# Binding the loops and strands of a bacterial NUDIX protein

How does a small protein grip a surface where charged, flexible side chains sit beside prolines, valines and exposed backbone? Polar groups give up water when buried and need new partners, while nonpolar patches need a close fit. That is the problem posed by this site on a bacterial NUDIX domain-containing protein.

Target sequence: MLRIRSVEQVKTVEVVVRGILVHKDRILLTHKKGATNTFLPGGHIDFGEPARTALTREIKEELGVTVEVKDFLGVVEHSWEDEKGLNHEINLIFRMECEDLYAPKAPVPHESHLEFLWQRVDDLTSVKLEPSALIELLPRWLRQKPNTGWGSTVE

Starting binder, an 88-residue miniprotein: NKQEIKDVAESFREALKNGGSFLGFHPNQTWENYFGDEVETPEEKELAKKAFELFLEYRAAVEEGSPEAKELEKQINETFDELEALAQ

Computed backbone of the complex, before any changes:
């Protein structure tokens, strides 16, 4: 009788880019329609794609606008557990600008599963911003930009 | 502040076209998140708060399929008209 070996599931660390866009003390956040938690706009980097280009592309897909990606602010490591097990994500956080996006006018989403909101930077807890480390980091980064290096051989 | 109040009002009016969607509504947000520094006088603040509370009622009415949604939409628009008329 042959013994069937189980194949151990291989987990990977996901790498995503996220953008901080601020207007009049409001930061642009997104959430899935119906969800109560929020996160920074952005998404996964495609193979061979520069990180800054990925952020521009994701915002164009989600909002139909072209952002200018500015300073790299830092990294937020995040993990959580869901029905598929443990998840692990590295968030590369950039500042971005766009004259076509300004508070308090809510952006019209180009992806039907998303909603966008302008949220006061001094109250990120009430909207359950994730990763939760951002709740303290974002105000600090906005008061004093960190001296954080970014290097690339693909830009 | 008059243009800023108009921009906020337009965001809410646009959402009315889609049952209160696309404004980026979050249940824990207050009227201050949307109107914060844009409204200055007590009268302006009361109208902003009223408009926001009516909008919350509107979203609930739409979700329930209640016939009150149409009247709430009218009241929301009227409240914004009044707020915009006060704005300087």
């Amino acid at each position: 009788m042959l013994r069937i070996r189980s194949v151990e599931q291989v987990k990977t660390v996901e790498v995503v880019v996220r953008g901080i866009l601020v207007h009049k003390d409001r930061i642009l956040l997104t959430h899935k329609k119906g969800a109560t938690n929020t996160f920074l706009p952005g998404g996964h980097i495609d193979f061979g794609e520069p990180a800054r280009t990925a952020l521009t592309r994701e915002i164009k897909e989600e909002l139909g606008v072209t952002v200018e990606v500015k300073d790299f602010l830092g990294v937020v490591e995040h993990s959580w557990e869901d029905e598929k097990g443990l998840n692990h994500e590295i968030n590369l956080i950039f500042r971005m600008e766009c004259e076509d996006l300004y508070a308090p006018k809510a952006p019209v989403p180009h992806e039907s599963h998303l909603e966008f909101l302008w949220q006061r930077v001094d109250d990120l807890t009430s909207v359950k911003l994730e990763p939760s480390a951002l709740i303290e980091l974002l105000p600090r980064w906005l008061r004093q930009k960190p001296n954080t290096g970014w290097g690339s051989t693909v830009e | 502040n008059k243009q800023e109040i108009k921009d906020v009002a337009e965001s809410f009016r646009e959402a009315l076209k889609n049952g209160g969607s696309f404004l980026g509504f979050h249940p824990n947000q207050t009227w201050e998140n949307y109107f914060g520094d844009e409204v200055e006088t007590p009268e302006e603040k009361e109208l902003a708060k009223k408009a926001f509370e009516l909008f919350l009622e509107y979203r609930a009415a739409v979700e329930e399929g209640s016939p009150e949604a149409k009247e709430l939409e009218k009241q929301i628009n009227e409240t914004f008209d009044e707020l915009e008329a006060l704005a300087q």

All structures and outcomes here are computed predictions, untested by experiment.

At the start, the binder's first helix meets target Lys24 and Pro104, the following loop runs past target Thr36, Ala106 and Val127, and the second helix reaches target Arg26. Every replacement is in the binder, and each mutant is built from and compared with the best design so far, the incumbent.

## Glu38 to Asp

Problem: Is the Glu38 to Asp mutant predicted to be the better binder?

Solution: No, it is predicted to be comparable, and the incumbent stays. This loop glutamate only grazes target Lys24 and Arg26. The shorter aspartate keeps the charge and grazes Lys24 alone, so probably little is at stake.

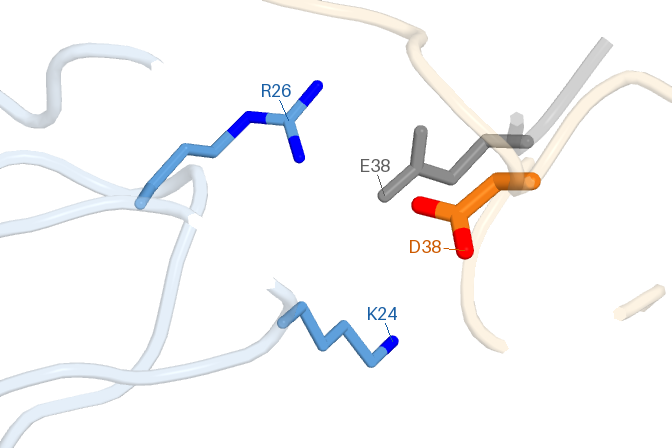
Glu38 to Asp near target Lys24 and Arg26, with the old side chain gray, the new one orange and target residues blue. These views use one predicted model apiece and draw its polar contacts as dashes; the discussion ignores those that don't recur across predictions.

## Phe25 to Val

Problem: After Phe25 to Val, how well is the binder expected to bind?

Solution: Probably about as well as before, so the incumbent stays. Ring and branched side chain alike merely brush target His31 and Glu115 from this loop. Elsewhere, new packing on target Pro104 and Val108 may offset lost hydrogen bonds to the backbone of target Trp118.

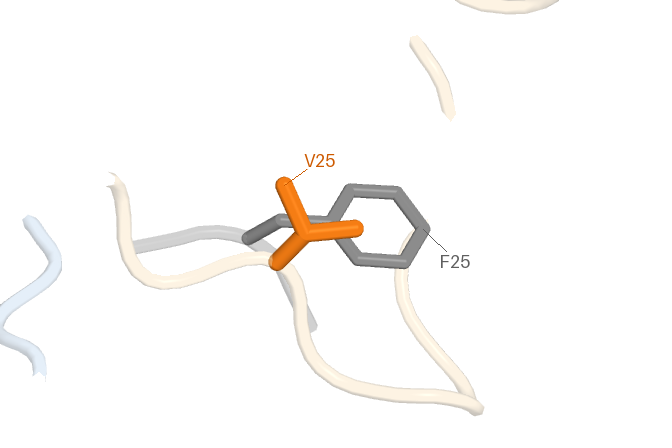
Phe25 to Val, with no target residue close enough to draw.

## Leu23 to Met

Problem: Would Leu23 to Met make predicted binding worse or better?

Solution: Worse, and it is discarded. Leucine packs from the loop against target Ala106, whereas the mutant cannot be placed reliably. Methionine is also nonpolar, but its longer, more flexible chain may fit this spot less well.

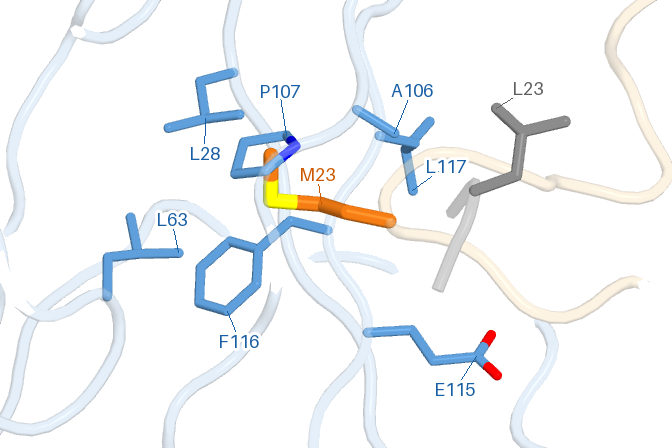
Leu23 to Met, laid onto the earlier pose, with target Ala106, Pro107, Phe116 and their neighbors.

## Val8 to Ile, Phe22 to His, Phe25 to His

Problem: Do Val8 to Ile, Phe22 to His and Phe25 to His together help, hurt or leave binding unchanged?

Solution: They help greatly in the prediction, and this mutant becomes the incumbent. In the first helix, Ile8 packs on target Pro104 as valine did. In the loop, His22 rests on target Val108 and Pro109, where phenylalanine had no steady contact. His25 packs on target Lys33, and its backbone hydrogen-bonds to target Glu115 and to the backbone of Gly34.

The pose shifts, adding a salt bridge from binder Glu10 to target Lys105 and giving up hydrogen bonds to target Trp118. Histidine's flat but polar ring plausibly suits this mixed surface, though no single replacement can take the credit.

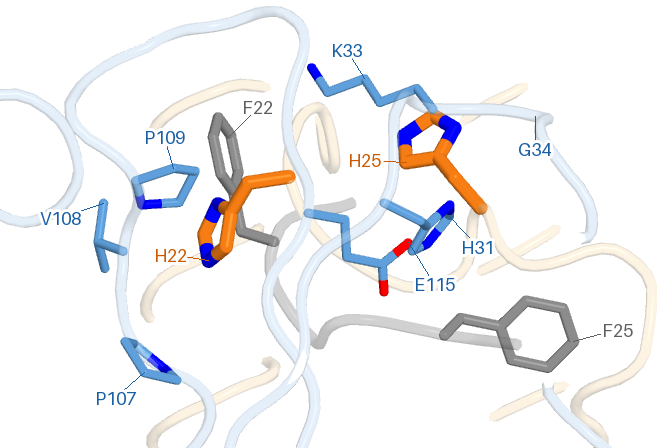
Phe22 to His and Phe25 to His, with target residues including Lys33, Gly34, Val108, Pro109 and Glu115.

## Ala48 to Gly

Problem: Is the Ala48 to Gly mutant predicted to bind more strongly?

Solution: No, it appears to bind far more weakly, and the incumbent stands. Neither residue makes steady target contact from the third helix, yet binder His25 loses its bond to target Gly34, and binder Pro27 leaves target Ala35. Glycine may loosen the helix and indirectly disturb the binding loop.

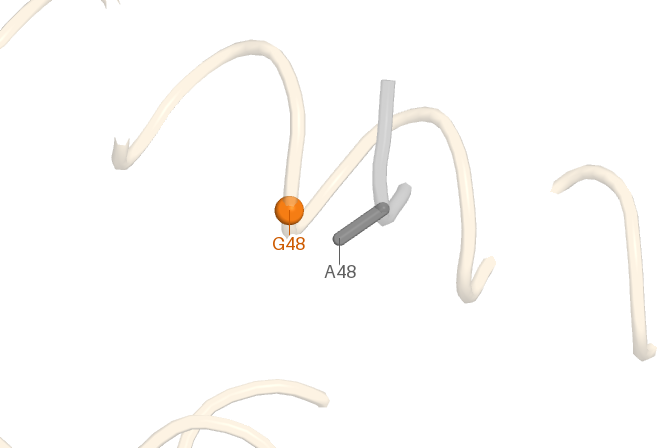
Ala48 to Gly, with no target residue within drawing range.

## His22 to Asn, His25 to Ala, His26 to Ile

Problem: Can His22 to Asn, His25 to Ala and His26 to Ile be regarded as beneficial?

Solution: No, the set is predicted to be severely detrimental and is dropped. No dependable pose emerges. Besides the two newer histidines, it removes His26, which packs on target His31, Thr36 and Val127 and hydrogen-bonds to the Thr36 backbone. Isoleucine's side chain cannot make that bond, but with three rings gone the blame cannot be divided.

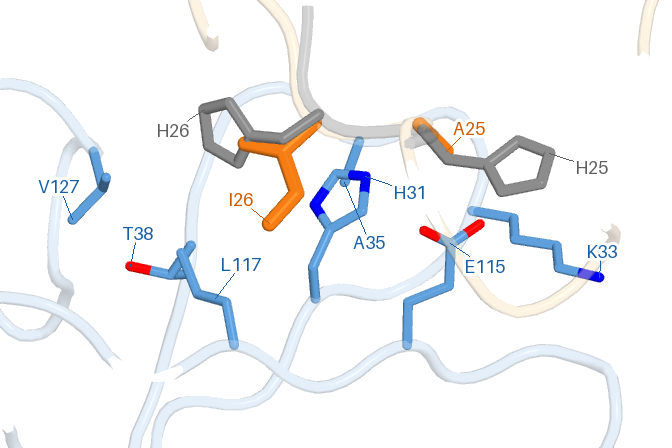
His26 to Ile and His25 to Ala, with target His31, Lys33, Glu115, Val127 and nearby residues.

## Ser11 to Gly, Ser21 to Glu, Pro27 to His

Problem: Is a mutant with Ser11 to Gly, Ser21 to Glu and Pro27 to His predicted to be the better binder?

Solution: No, it is predicted to be much worse, and the incumbent holds. In the first helix, Gly11 lacks serine's hydrogen bond to the backbone of target Ala106. In the loop, Glu21 keeps a backbone bond to target Lys33 but loses the side-chain one. Pro27 lies against target Gly34, Ala35 and Thr36; histidine packs only on Thr36, while bonding backbone to backbone with Ala35. Losing proline's rigidity may matter, but this mutant does not isolate it.

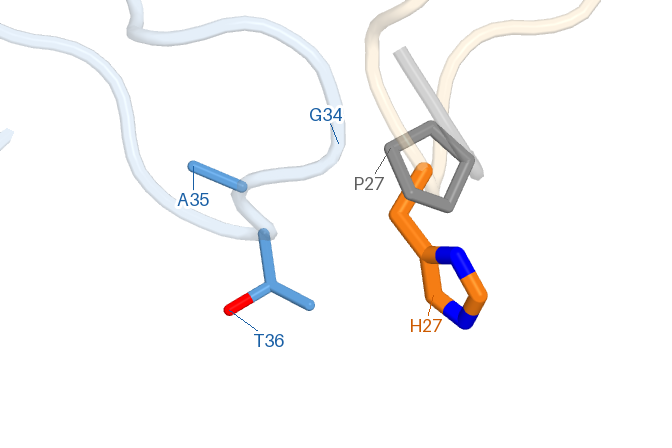
Pro27 to His beside target Gly34, Ala35 and Thr36.

## Ser21 to Gly, Gly24 to Asn, His26 to Tyr

Problem: After Ser21 to Gly, Gly24 to Asn and His26 to Tyr, how well should the binder bind?

Solution: Probably far less well, so none is kept. The prediction settles on no convincing arrangement. In the incumbent, Ser21 bonds to target Lys33 and the Gly24 backbone to target Glu115. Removing the hydroxyl, adding a side chain at 24 or enlarging the ring at 26 could each upset this loop.

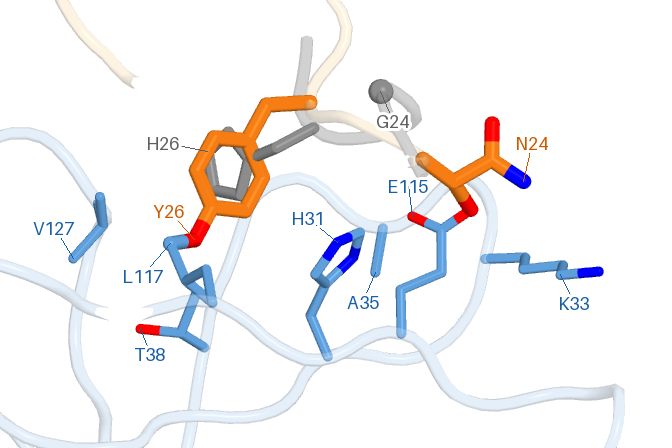
His26 to Tyr and Gly24 to Asn, with target residues including His31, Lys33, Glu115 and Val127.

## Asp7 to Phe, Glu10 to Tyr, Asn28 to Arg

Problem: Would Asp7 to Phe, Glu10 to Tyr and Asn28 to Arg make predicted binding worse or better?

Solution: Much worse, and the incumbent remains. The mutant's placement is uncertain. In the incumbent's first helix, Asp7 packs on target Pro104 and Glu10 pairs with target Lys105, while loop residue Asn28 only skims target Thr36 and Ser126. Removing two acids and adding a base plausibly suits this lysine-bearing site poorly, although bulk could also contribute.

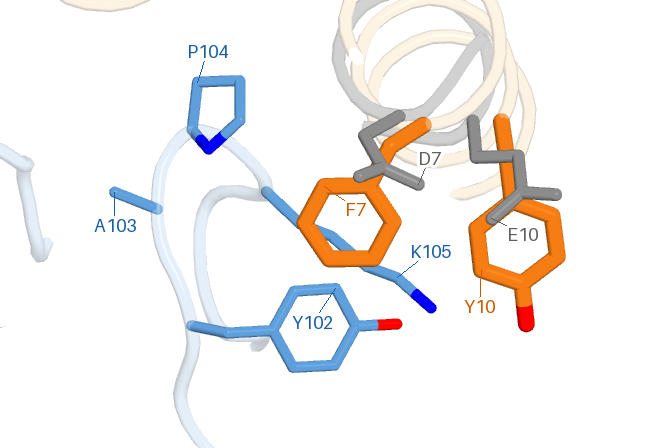
Asp7 to Phe and Glu10 to Tyr, laid onto the earlier pose, with target Tyr102, Ala103, Pro104 and Lys105.

## Ser11 to Ala, Glu14 to Asp, His26 to Arg

Problem: Do Ser11 to Ala, Glu14 to Asp and His26 to Arg help, hurt or make no difference?

Solution: They are predicted to hurt badly and are set aside. Ala11 trades serine's hydrogen bond for packing on target Lys105 and Ala106. Asp14, further along that helix, loses glutamate's contact with target Val108. Arg26 of the binder retains histidine's packing partners but loses the bonds to target Thr36 and Glu115. This suggests that filling the space at 26 is not enough, though the other replacements cloud the inference.

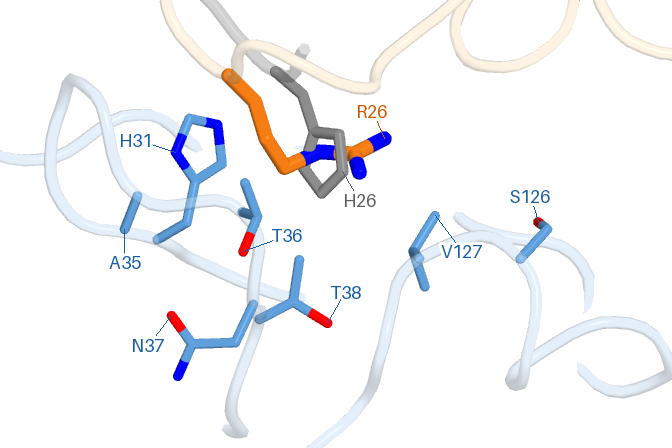
His26 to Arg among target residues including His31, Thr36 and Val127.

## Ser11 to Gly

Problem: Is the mutant with Ser11 to Gly alone predicted to bind more strongly?

Solution: Yes, it appears to, and it becomes the incumbent. The hydrogen bond to target Ala106 disappears, glycine scarcely meets the target, and binder Asp7 gains packing on target Tyr102. The contacts do not fully explain the gain; perhaps the helix settles better without a side chain here. The earlier loss with Gly11 now points toward the replacements at 21 and 27.

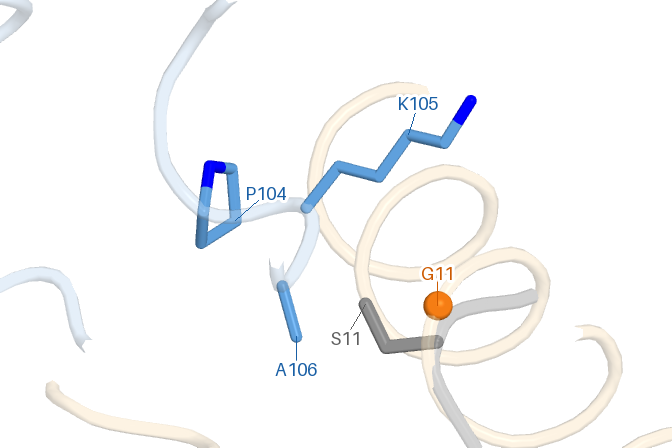
Ser11 to Gly opposite target Pro104, Lys105 and Ala106.

## Glu14 to Asp

Problem: Can Glu14 to Asp by itself be regarded as beneficial?

Solution: No, it is predicted to be inconsequential and is not adopted. Aspartate keeps the packing on target Val108 and adds a salt bridge to target Lys105. That lysine already pairs with binder Glu10, so a second acid may add little.

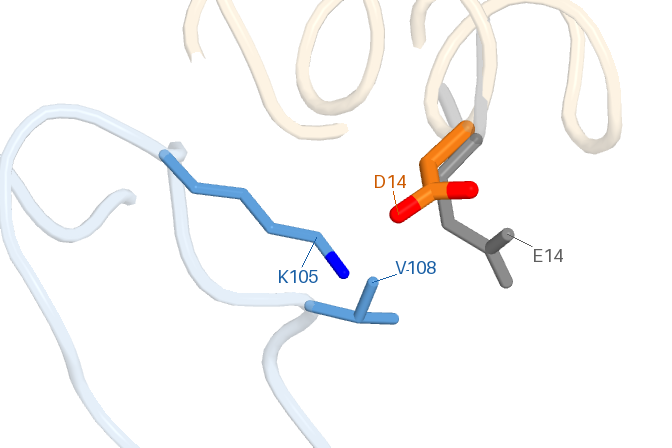
Glu14 to Asp with target Lys105 and Val108.

## Ile8 to Val, His22 to Asn, Pro27 to Ala

Problem: Is a mutant with Ile8 to Val, His22 to Asn and Pro27 to Ala predicted to be the better binder?

Solution: No, it is predicted to be far worse, leaving the incumbent in place. Val8 hardly reaches target Pro104, Asn22 only brushes target Val108 and Pro109, and Ala27 loses proline's hold on target Gly34, Ala35 and Thr36. The pose shifts, and new polar contacts elsewhere apparently cannot repay the combined loss of packing.

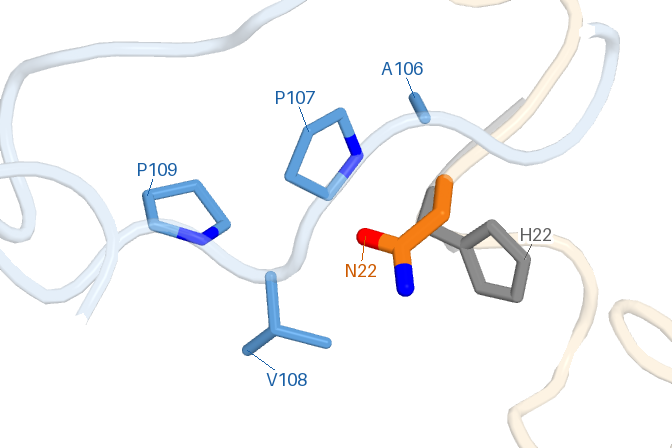
His22 to Asn, with the old binder laid onto the new pose, beside target Ala106, Pro107, Val108 and Pro109.

## Asp7 to Asn

Problem: After Asp7 to Asn, how well is the binder expected to bind?

Solution: Probably less well, so aspartate stays. Asparagine keeps contact with target Tyr102 but loses Pro104, and binder His25 loses its bond to target Gly34. The two side chains are similar in size, which suggests that negative charge matters near target Lys105, even without a direct salt bridge.

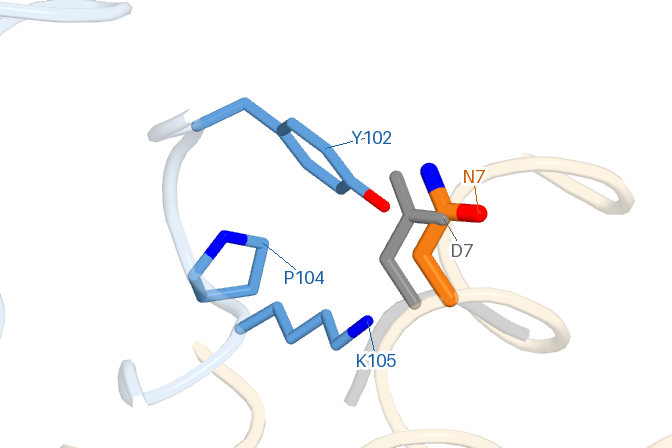
Asp7 to Asn with target Tyr102, Pro104 and Lys105.

## Glu38 to Tyr

Problem: Would Glu38 to Tyr make predicted binding worse or better?

Solution: Better, and this mutant takes over as the incumbent. Glutamate has no steady contact here, whereas tyrosine packs on target Arg26 and Pro104 and hydrogen-bonds to the arginine. Binder Asp37 also gains a salt bridge to that arginine, although binder His26 loses its backbone bond to target Glu115. A ring with a hydroxyl seems to supply the reach and surface that neither acid offered.

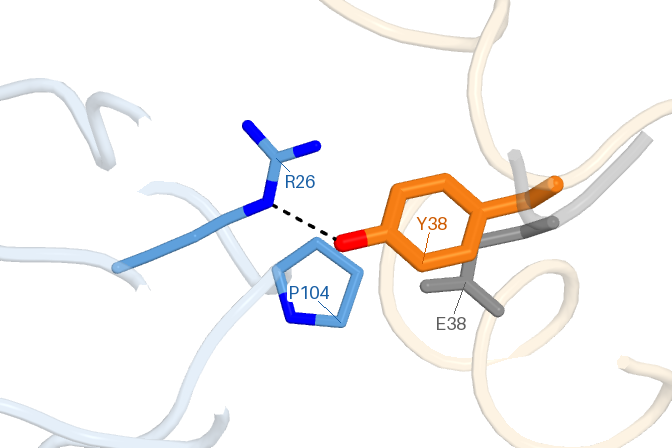
Glu38 to Tyr with target Arg26 and Pro104.

## Glu10 to Arg, Leu23 to Ala, Gln29 to Met

Problem: Do Glu10 to Arg, Leu23 to Ala and Gln29 to Met help, hurt or prove neutral?

Solution: They are predicted to hurt and are not kept. Arg10 hydrogen-bonds to target Tyr102 but replaces the salt bridge to target Lys105 with like charges side by side. Ala23 loses leucine's packing on target Ala106. In the loop, Met29 exchanges a hydrogen bond to target Gln119 for packing on target Leu117. Any of these could contribute.

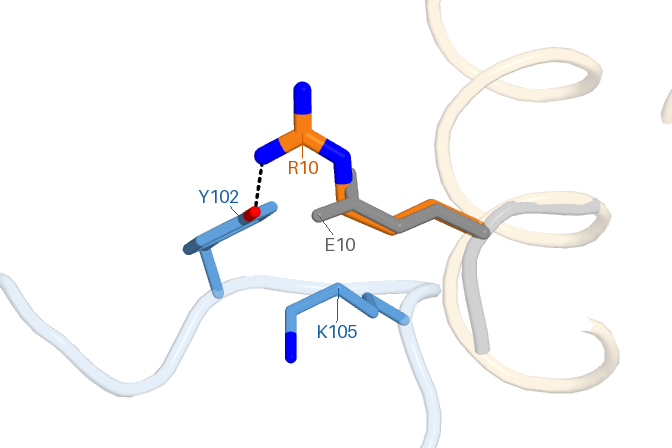
Glu10 to Arg with target Tyr102 and Lys105.

## What this target wants from a binder

The best design carries Val8 to Ile, Ser11 to Gly, Phe22 to His, Phe25 to His and Glu38 to Tyr. It is predicted to bind far better than the start, with a confidently modelled interface.

Final sequence: NKQEIKDIAEGFREALKNGGSHLGHHPNQTWENYFGDYVETPEEKELAKKAFELFLEYRAAVEEGSPEAKELEKQINETFDELEALAQ

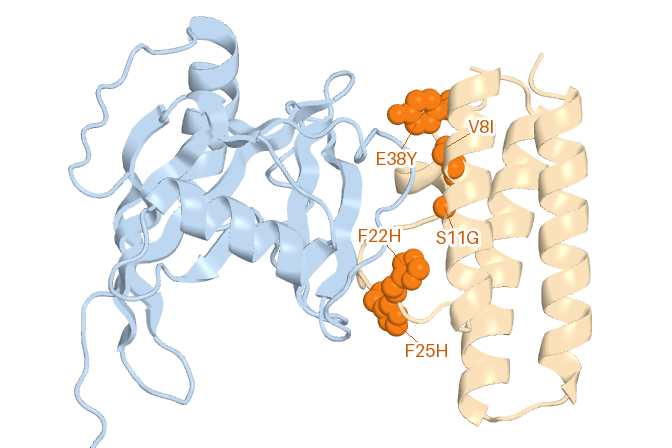
The whole final complex, target pale blue and binder pale orange, with side chains that differ from the start as orange spheres.

In the binder's first helix, the predictions favor acids at 7 and 10 near target Lys105, isoleucine at 8 against target Pro104, and glycine at 11. Either acid serves at 14.

In the following loop, they favor His22 on target Val108 and Pro109, Leu23 on target Ala106, and a run of Gly24, His25, His26 and Pro27 that offers backbone hydrogen bonds and compact rings to target Lys33 through Thr36 and Glu115. Support for most of these residues comes from grouped replacements, so it is firmer for the set than for any member. At 38, they favor tyrosine spanning target Arg26 and Pro104, with binder Asp37 alongside to pair with the arginine.

The predictions disfavor removing negative charge near target Lys105, exchanging Leu23 for methionine, stripping the loop of its histidines or proline, and placing glycine at 48, even though that position makes no steady contact with the target.